# Editing a minibinder against Anisakis roadkill

A tyrosine, able to offer both an aromatic face and a hydrogen bond, stands beside a lysine on a largely hydrophobic, helical surface of protein roadkill from Anisakis simplex. This surface is the site for a 70-residue minibinder. Every structure and binding outcome below comes from computation rather than experiment.

Target sequence, possibly one domain of the protein: MLEYMYCGSTVNIENIVESVLALSEKYAIKPLKEFCSNCLASKINTNNLGKTAVIAEFYSLTPLIERCARYLSDNHSSVVGSKGWQELKKHNPGLVIRLLELSK

Starting binder: MFKTPEEAIEYLKSPEVDIAGLFQAFFFLRKNGYSNEEIKKLLLKKAKKIPDEIYKEFKIFFKFIVENYN

In silico complex, binder last:
């Protein structure tokens, strides 16, 4: 297994991931961008699904969008009942439609 | 692009500071079996010479290594 193919167990990646993604874009560091995407995918939960999807759309992380949609499909009631989903509907309605279409 | 671990280590010891180079050296050394702790020691020596204009970016890079790869 490649040493950086999976995210460690630390909970702090969500606190710095946007800063790291911004650097990966600024300096065109593709392996770093892919690593951040994989780490975010491994930590998707009901509470962070909306934020994760927004990040994935902003940085064009198509595999991560698909993982968000799969999580929504597997956990539909919990996700759509969440405050994060209501905020996503209010601020990112196009992304909500995209996720619902992919989740089926 | 680094061809050997020695080349990447020499880069990390040098006074040259380039954020893309730091990431490239980090990933190359990890791929070649170096631990986060080994790379961290080299980075701490380099941190003493970081120009103010990229210091914030260097801190983000350093925090990423320390907090995510034990």

Each design edits the parent, meaning the best binder so far, and only a predicted improvement replaces it.

## Design 1

Problem. What is the expected effect of E57M+F64L, both in helix 4, on binding?

Solution. It is expected to diminish binding. In the parent, Glu57 forms a salt bridge with target Lys26 and a hydrogen bond with target Tyr27, while Phe64 lies among hydrophobic target residues including Ile16, Val20 and Phe35. Methionine lacks the carboxylate and leucine the ring, but the variant has no reliable pose, and the two effects cannot be separated.

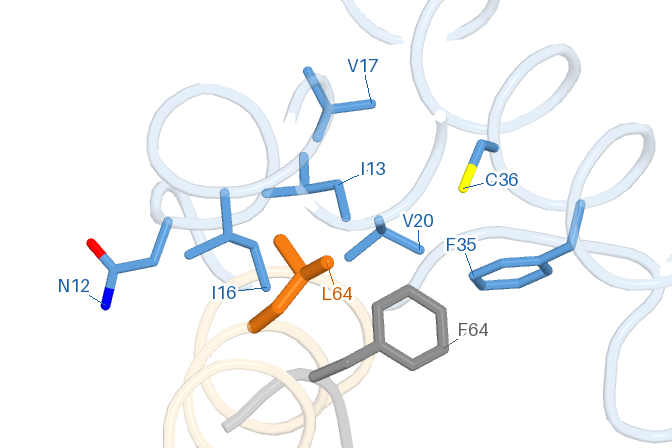
F64L overlaid on the parent's pose near target Ile16, Val20 and Phe35, with the old side chain gray, the new one orange and target residues blue. These views use one predicted model apiece and draw its polar contacts as dashes; the description keeps to bonds found in a majority of the models.

## Design 2

Problem. Is the F64K version predicted to bind better than the parent?

Solution. No, it is predicted to be poorer, and its placement is uncertain. In this parent, lysine probably brings an unfavorable positive charge toward target Ile16, Val20 and Leu32.

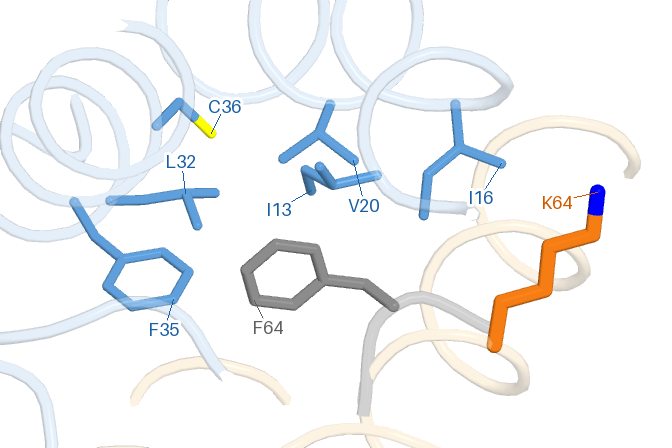
F64K overlaid on the parent's pose near target Ile16, Val20, Leu32 and Phe35.

## Design 3

Problem. Does N68S, in helix 4, make a better binder?

Solution. No, predicted binding is about the same. Asn68 hydrogen-bonds to target Thr10, whereas the shorter serine rests against target Phe35. The exchange may balance out, and the parent stays.

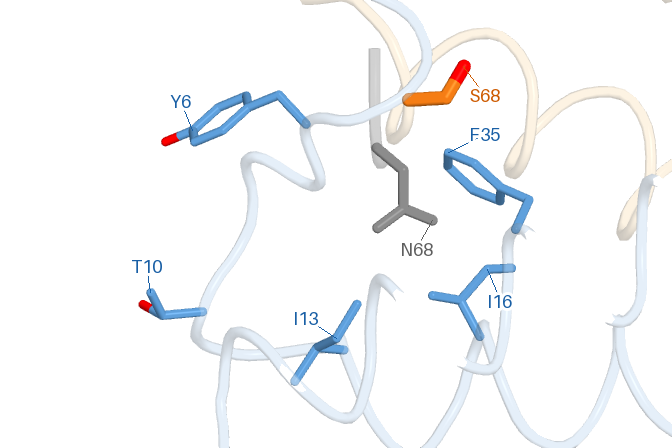
N68S with target Thr10, Ile13 and Phe35.

## Design 4

Problem. Does the N36D+E67I variant lose affinity for the target?

Solution. Yes, predicted affinity falls, and no dependable pose emerges. Binder Asn36, in helix 3, has no lasting target contact, and Glu67, in helix 4, only grazes target Thr10. Both edits alter charge, but the contacts do not explain the loss.

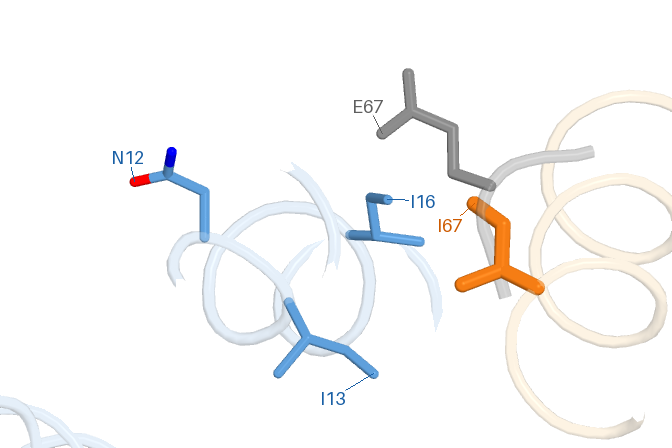
E67I with target Asn12, Ile13 and Ile16.

## Design 5

Problem. How is F26N+E57K expected to affect binding?

Solution. It is expected to diminish binding greatly, leaving the pose unresolved. Replacing binder Glu57 with lysine would turn attraction to target Lys26 into repulsion. Binder Phe26, in helix 2, makes no consistent target contact, but its replacement may contribute too.

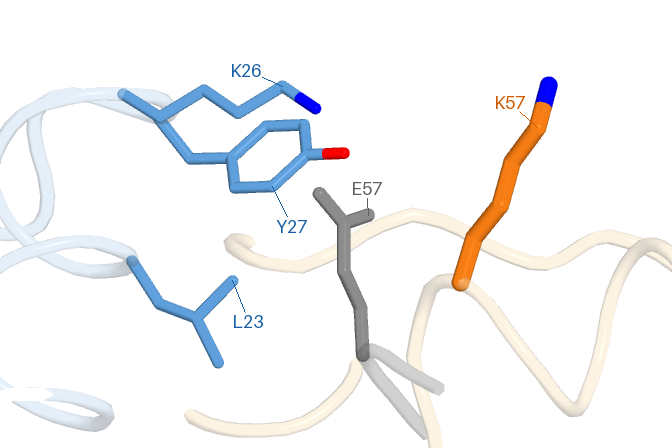
E57K overlaid on the parent's pose beside target Leu23, Lys26 and Tyr27.

## Design 6

Problem. Is the E67K version a better binder than the parent?

Solution. No, it is modelled as poorer and cannot be placed reliably. Binder Glu67's faint contact with target Thr10 hardly accounts for this. Both designs that remove this glutamate fare worse, so its charge may help stabilize the binder or orient it.

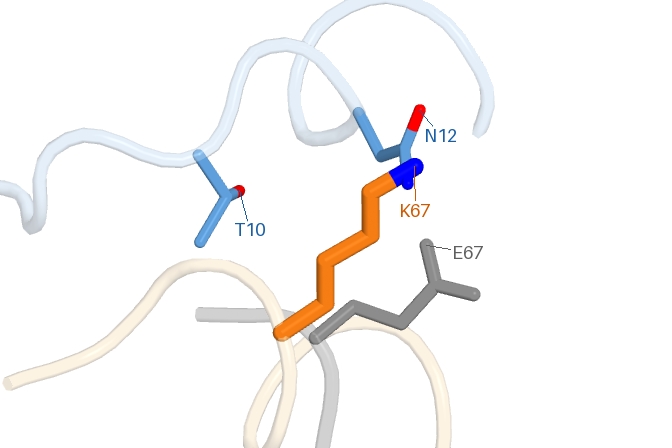
E67K overlaid on the parent's pose near target Thr10 and Asn12.

## Design 7

Problem. Does F26Q improve the binder?

Solution. No, predicted binding is worse, with no clear pose. Since binder Phe26 has no regular partner on the target, the effect may be indirect: its ring could support the binder's fold in a way that polar glutamine or asparagine cannot.

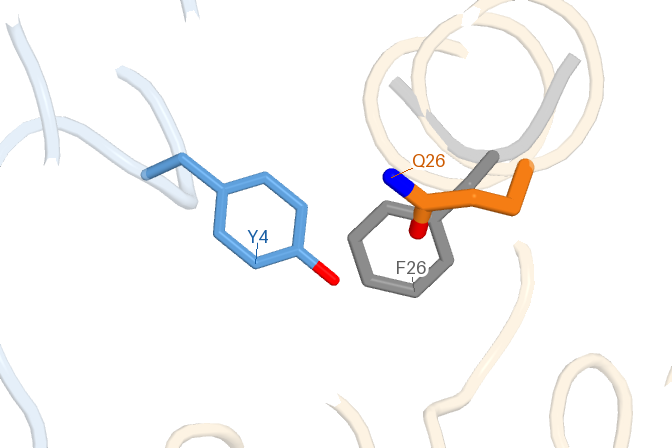
F26Q overlaid on the parent's pose, with target Tyr4.

## Design 8

Problem. Does the E57Y variant lose affinity?

Solution. Yes, the predicted loss is large, and the pose becomes uncertain. This edit isolates binder position 57. Tyrosine can form hydrogen bonds, but it is bulky and neutral, so it probably cannot reproduce glutamate's pairing with target Lys26 and Tyr27.

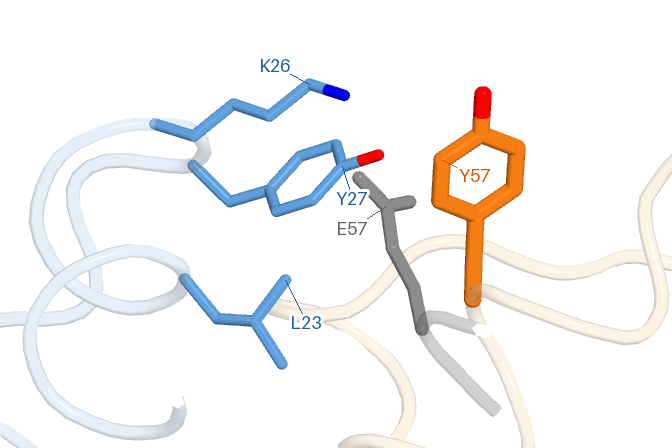
E57Y overlaid on the parent's pose beside target Leu23, Lys26 and Tyr27.

## Design 9

Problem. What effect on binding is expected from F23I+I65V?

Solution. It is expected to enhance binding. In helix 2, binder Phe23 contacts target Leu23, Ile29 and Leu32; isoleucine keeps Ile29 and Leu32. In helix 4, binder Val65 meets target Leu32 and Phe35, where Ile65 had no stable contact. The pose shifts, suggesting that smaller hydrophobic side chains let the helices settle differently. Neither edit can be credited alone, and both enter the new parent.

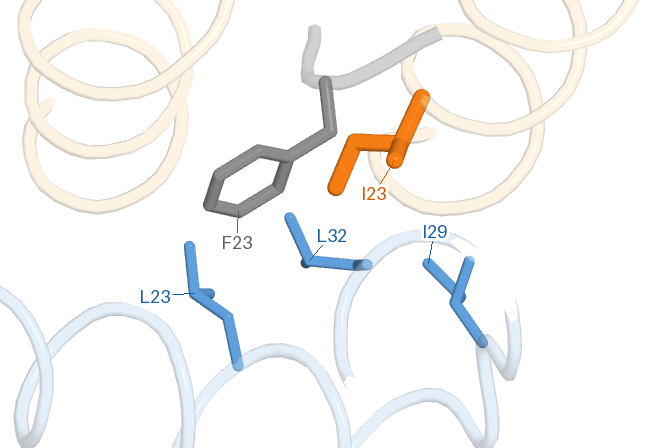
F23I with target Leu23, Ile29 and Leu32.

## Design 10

Problem. Does the Q24D version, edited in helix 2, bind better than the parent?

Solution. No, it is predicted to be poorer. Both side chains only brush target Ile29, though the pose moves. A carboxylate near this nonpolar surface may be costly, but the contacts leave the cause open.

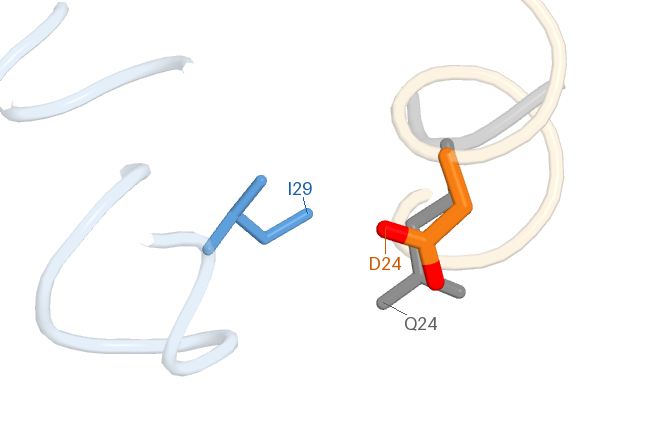
Q24D with target Ile29.

## Design 11

Problem. Does E57I make a better binder?

Solution. No, predicted binding is far worse, without a trustworthy pose. In this parent, Glu57 still pairs with target Lys26 and hydrogen-bonds to target Tyr27. Isoleucine can do neither, and hydrophobic bulk appears to be no substitute.

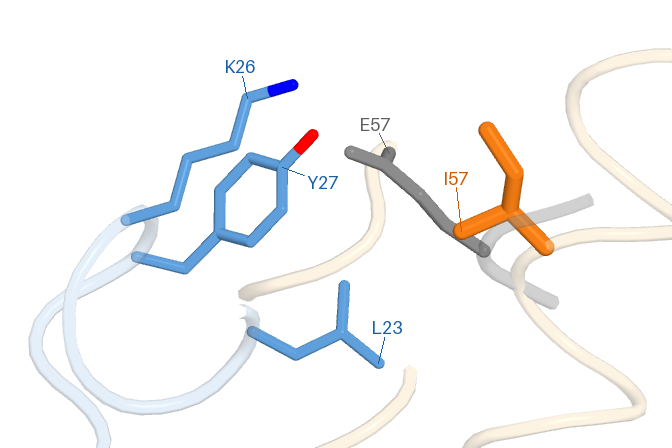
E57I overlaid on the parent's pose beside target Leu23, Lys26 and Tyr27.

## Design 12

Problem. Does the loop variant I50L lose affinity?

Solution. No, it gains predicted affinity and becomes the parent. Neither side chain consistently touches the target. Elsewhere, binder Phe61 gains contact with target Leu32, while binder Ile60 leaves target Ser19 and Val20. The loop edit may therefore adjust how helix 4 sits.

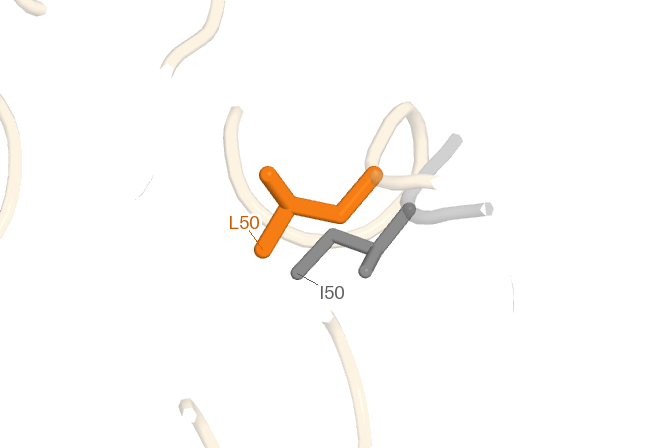
I50L, with no target residue close enough to be drawn.

## Design 13

Problem. What is the expected effect of I54K, in helix 4?

Solution. Essentially no effect on binding is expected. Binder Ile54 skims target Tyr27; lysine hydrogen-bonds to it but approaches the like charge of target Lys26. Binder Gln24 also meets target Ile29. Gains and repulsion may cancel, and the edit is not kept.

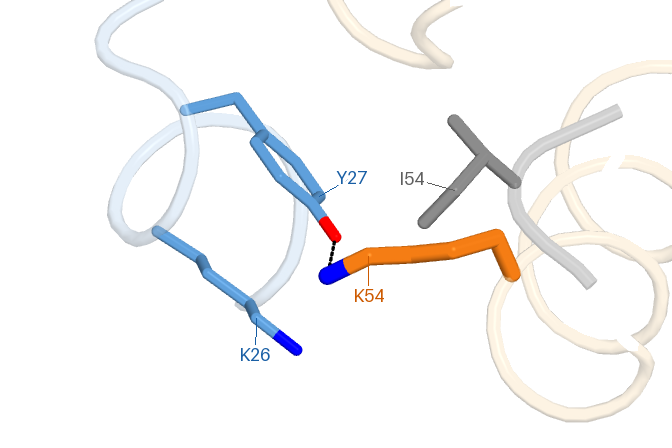
I54K with target Lys26 and Tyr27.

## Design 14

Problem. Is the F64D version a better binder than the parent?

Solution. No, they are predicted to be on par. Binder Phe64 covers target Ile13, Ile16, Val17, Val20 and Phe35, whereas aspartate touches and hydrogen-bonds to target Asn15. Binder Val65 picks up target Val20 and Leu32, binder Ile60 regains target Ser19, and binder Phe61 loses target Leu32. This rearrangement may compensate for the missing ring. Lysine was tried in a different parent, so charge alone need not explain the contrast.

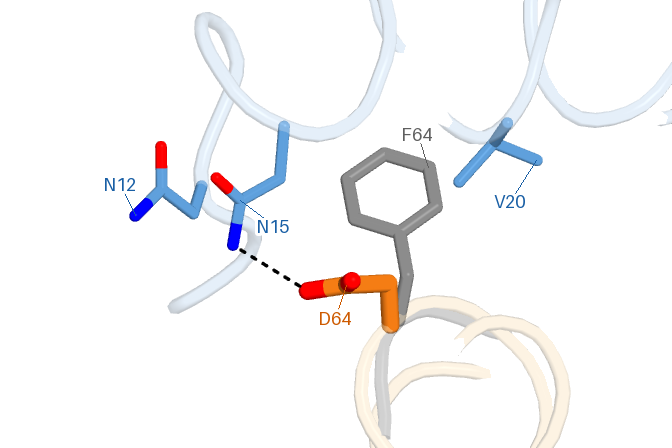
F64D with target Asn12, Asn15 and Val20, the parent overlaid on the new pose.

## Design 15

Problem. Does F64H improve the binder?

Solution. No, modelled binding is much the same. Histidine lies against target Asn15 and Val20. Binder Ala20, Ile60 and Val65 gain target Ile29, Ser19 and Val20 respectively, while binder Phe61 loses target Leu32. Other positions again seem to compensate, and the parent retains Phe64.

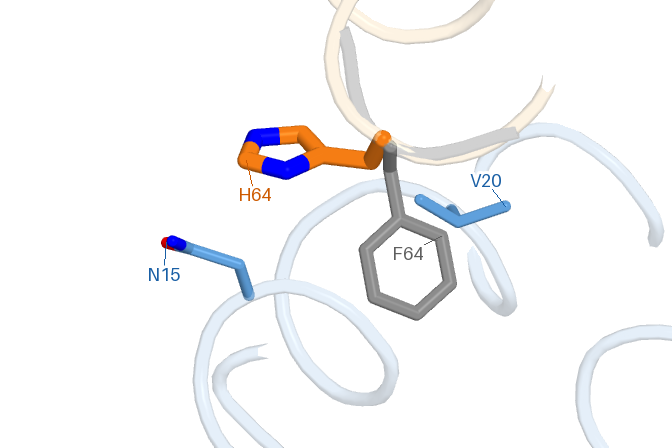
F64H with target Asn15 and Val20, the parent overlaid on the new pose.

## Design 16

Problem. Does the A20V variant, edited in helix 2, lose affinity?

Solution. No, predicted affinity is preserved. Alanine lightly touches target Tyr27 and Ile29, and the larger valine sits more fully against that tyrosine. The added packing brings no evident benefit, so alanine stays.

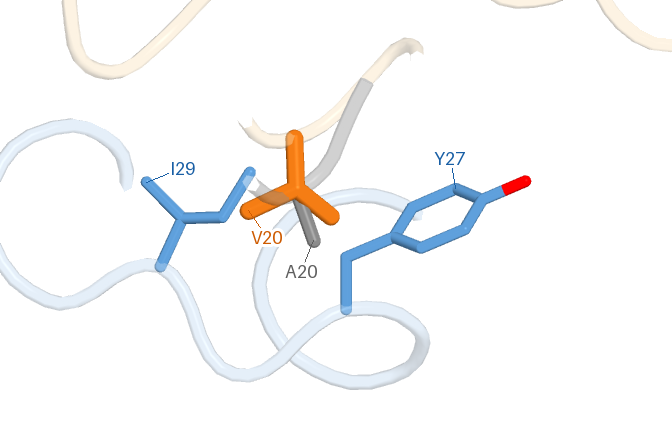
A20V with target Tyr27 and Ile29.

## Design 17

Problem. How is F61I, in helix 4, expected to affect binding?

Solution. It is expected to enhance binding greatly. Binder Phe61 contacts target Leu32, while isoleucine also reaches target Leu23. The pose shifts, bringing binder Ala20, Gln24 and Asn68 against target Ile29, Pro31 and Phe35 respectively. A compact, branched side chain probably fits these leucines better than a broad ring, helping both binder helices engage. This design becomes the parent.

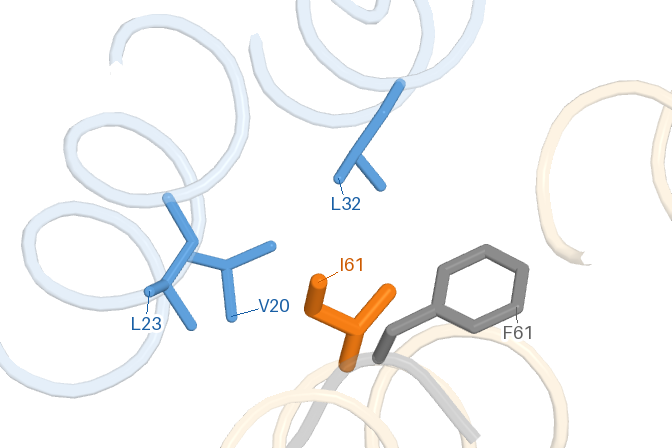
F61I with target Val20, Leu23 and Leu32.

## Design 18

Problem. Is the I60M version, edited in helix 4, a better binder than the parent?

Solution. No, their computed binding is on par. Binder Ile60 rests on target Leu23, whereas flexible methionine only grazes target Ser19, Val20 and Leu23. Looser packing seems tolerable here, and the parent stays.

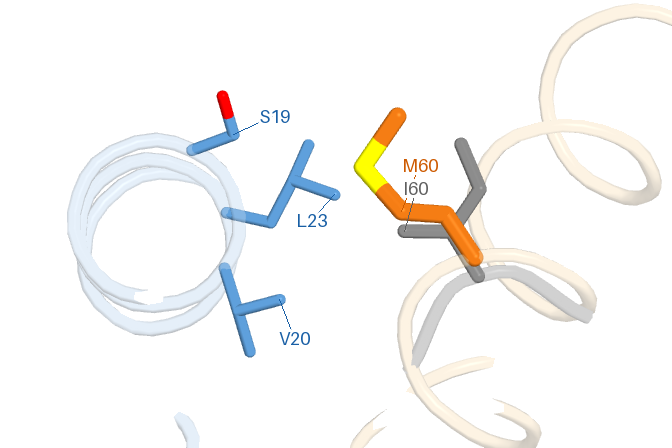
I60M with target Ser19, Val20 and Leu23.

## What this target wants

The best design overall is Design 17, carrying F23I+I50L+F61I+I65V. It is predicted to bind far better than the start, with a confidently modelled interface.

Final binder: MFKTPEEAIEYLKSPEVDIAGLIQAFFFLRKNGYSNEEIKKLLLKKAKKLPDEIYKEFKIIFKFVVENYN

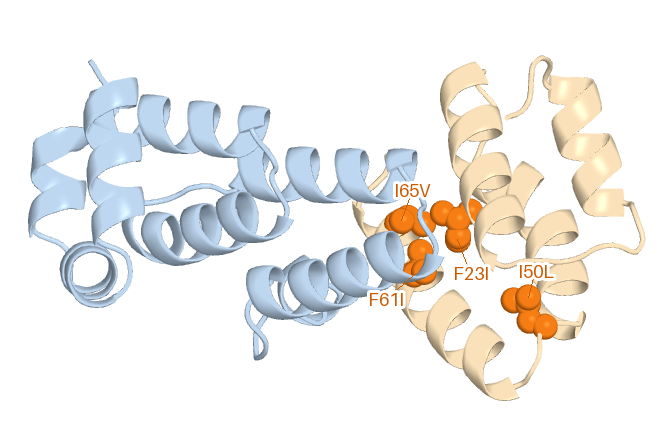
The whole final complex, with the target pale blue, the binder pale orange and side chains that differ from the start as orange spheres.

The predictions favor glutamate at binder position 57, facing target Lys26 and Tyr27. Every design that replaces it fares worse, whether with a hydrophobic, aromatic or positive side chain.

They also favor compact, branched hydrophobic residues over the target's Leu23, Ile29, Leu32 and Phe35. Binder Ile61 is the clearest case, while Ile23 and Val65 are supported as a pair, and Leu50 seems to help indirectly. Binder Ile19, Phe27 and Tyr69 add packing but remain untested. Binder Phe64 covers a broad hydrophobic patch, although aspartate and histidine match it in one parent. Binder positions 20, 54, 60 and 68 tolerate the edits tried without benefit.

The predictions argue against lysine at binder positions 64 and 67, aspartate at 24, and polar amides in place of binder Phe26. Little or no target contact does not make a position safe to change.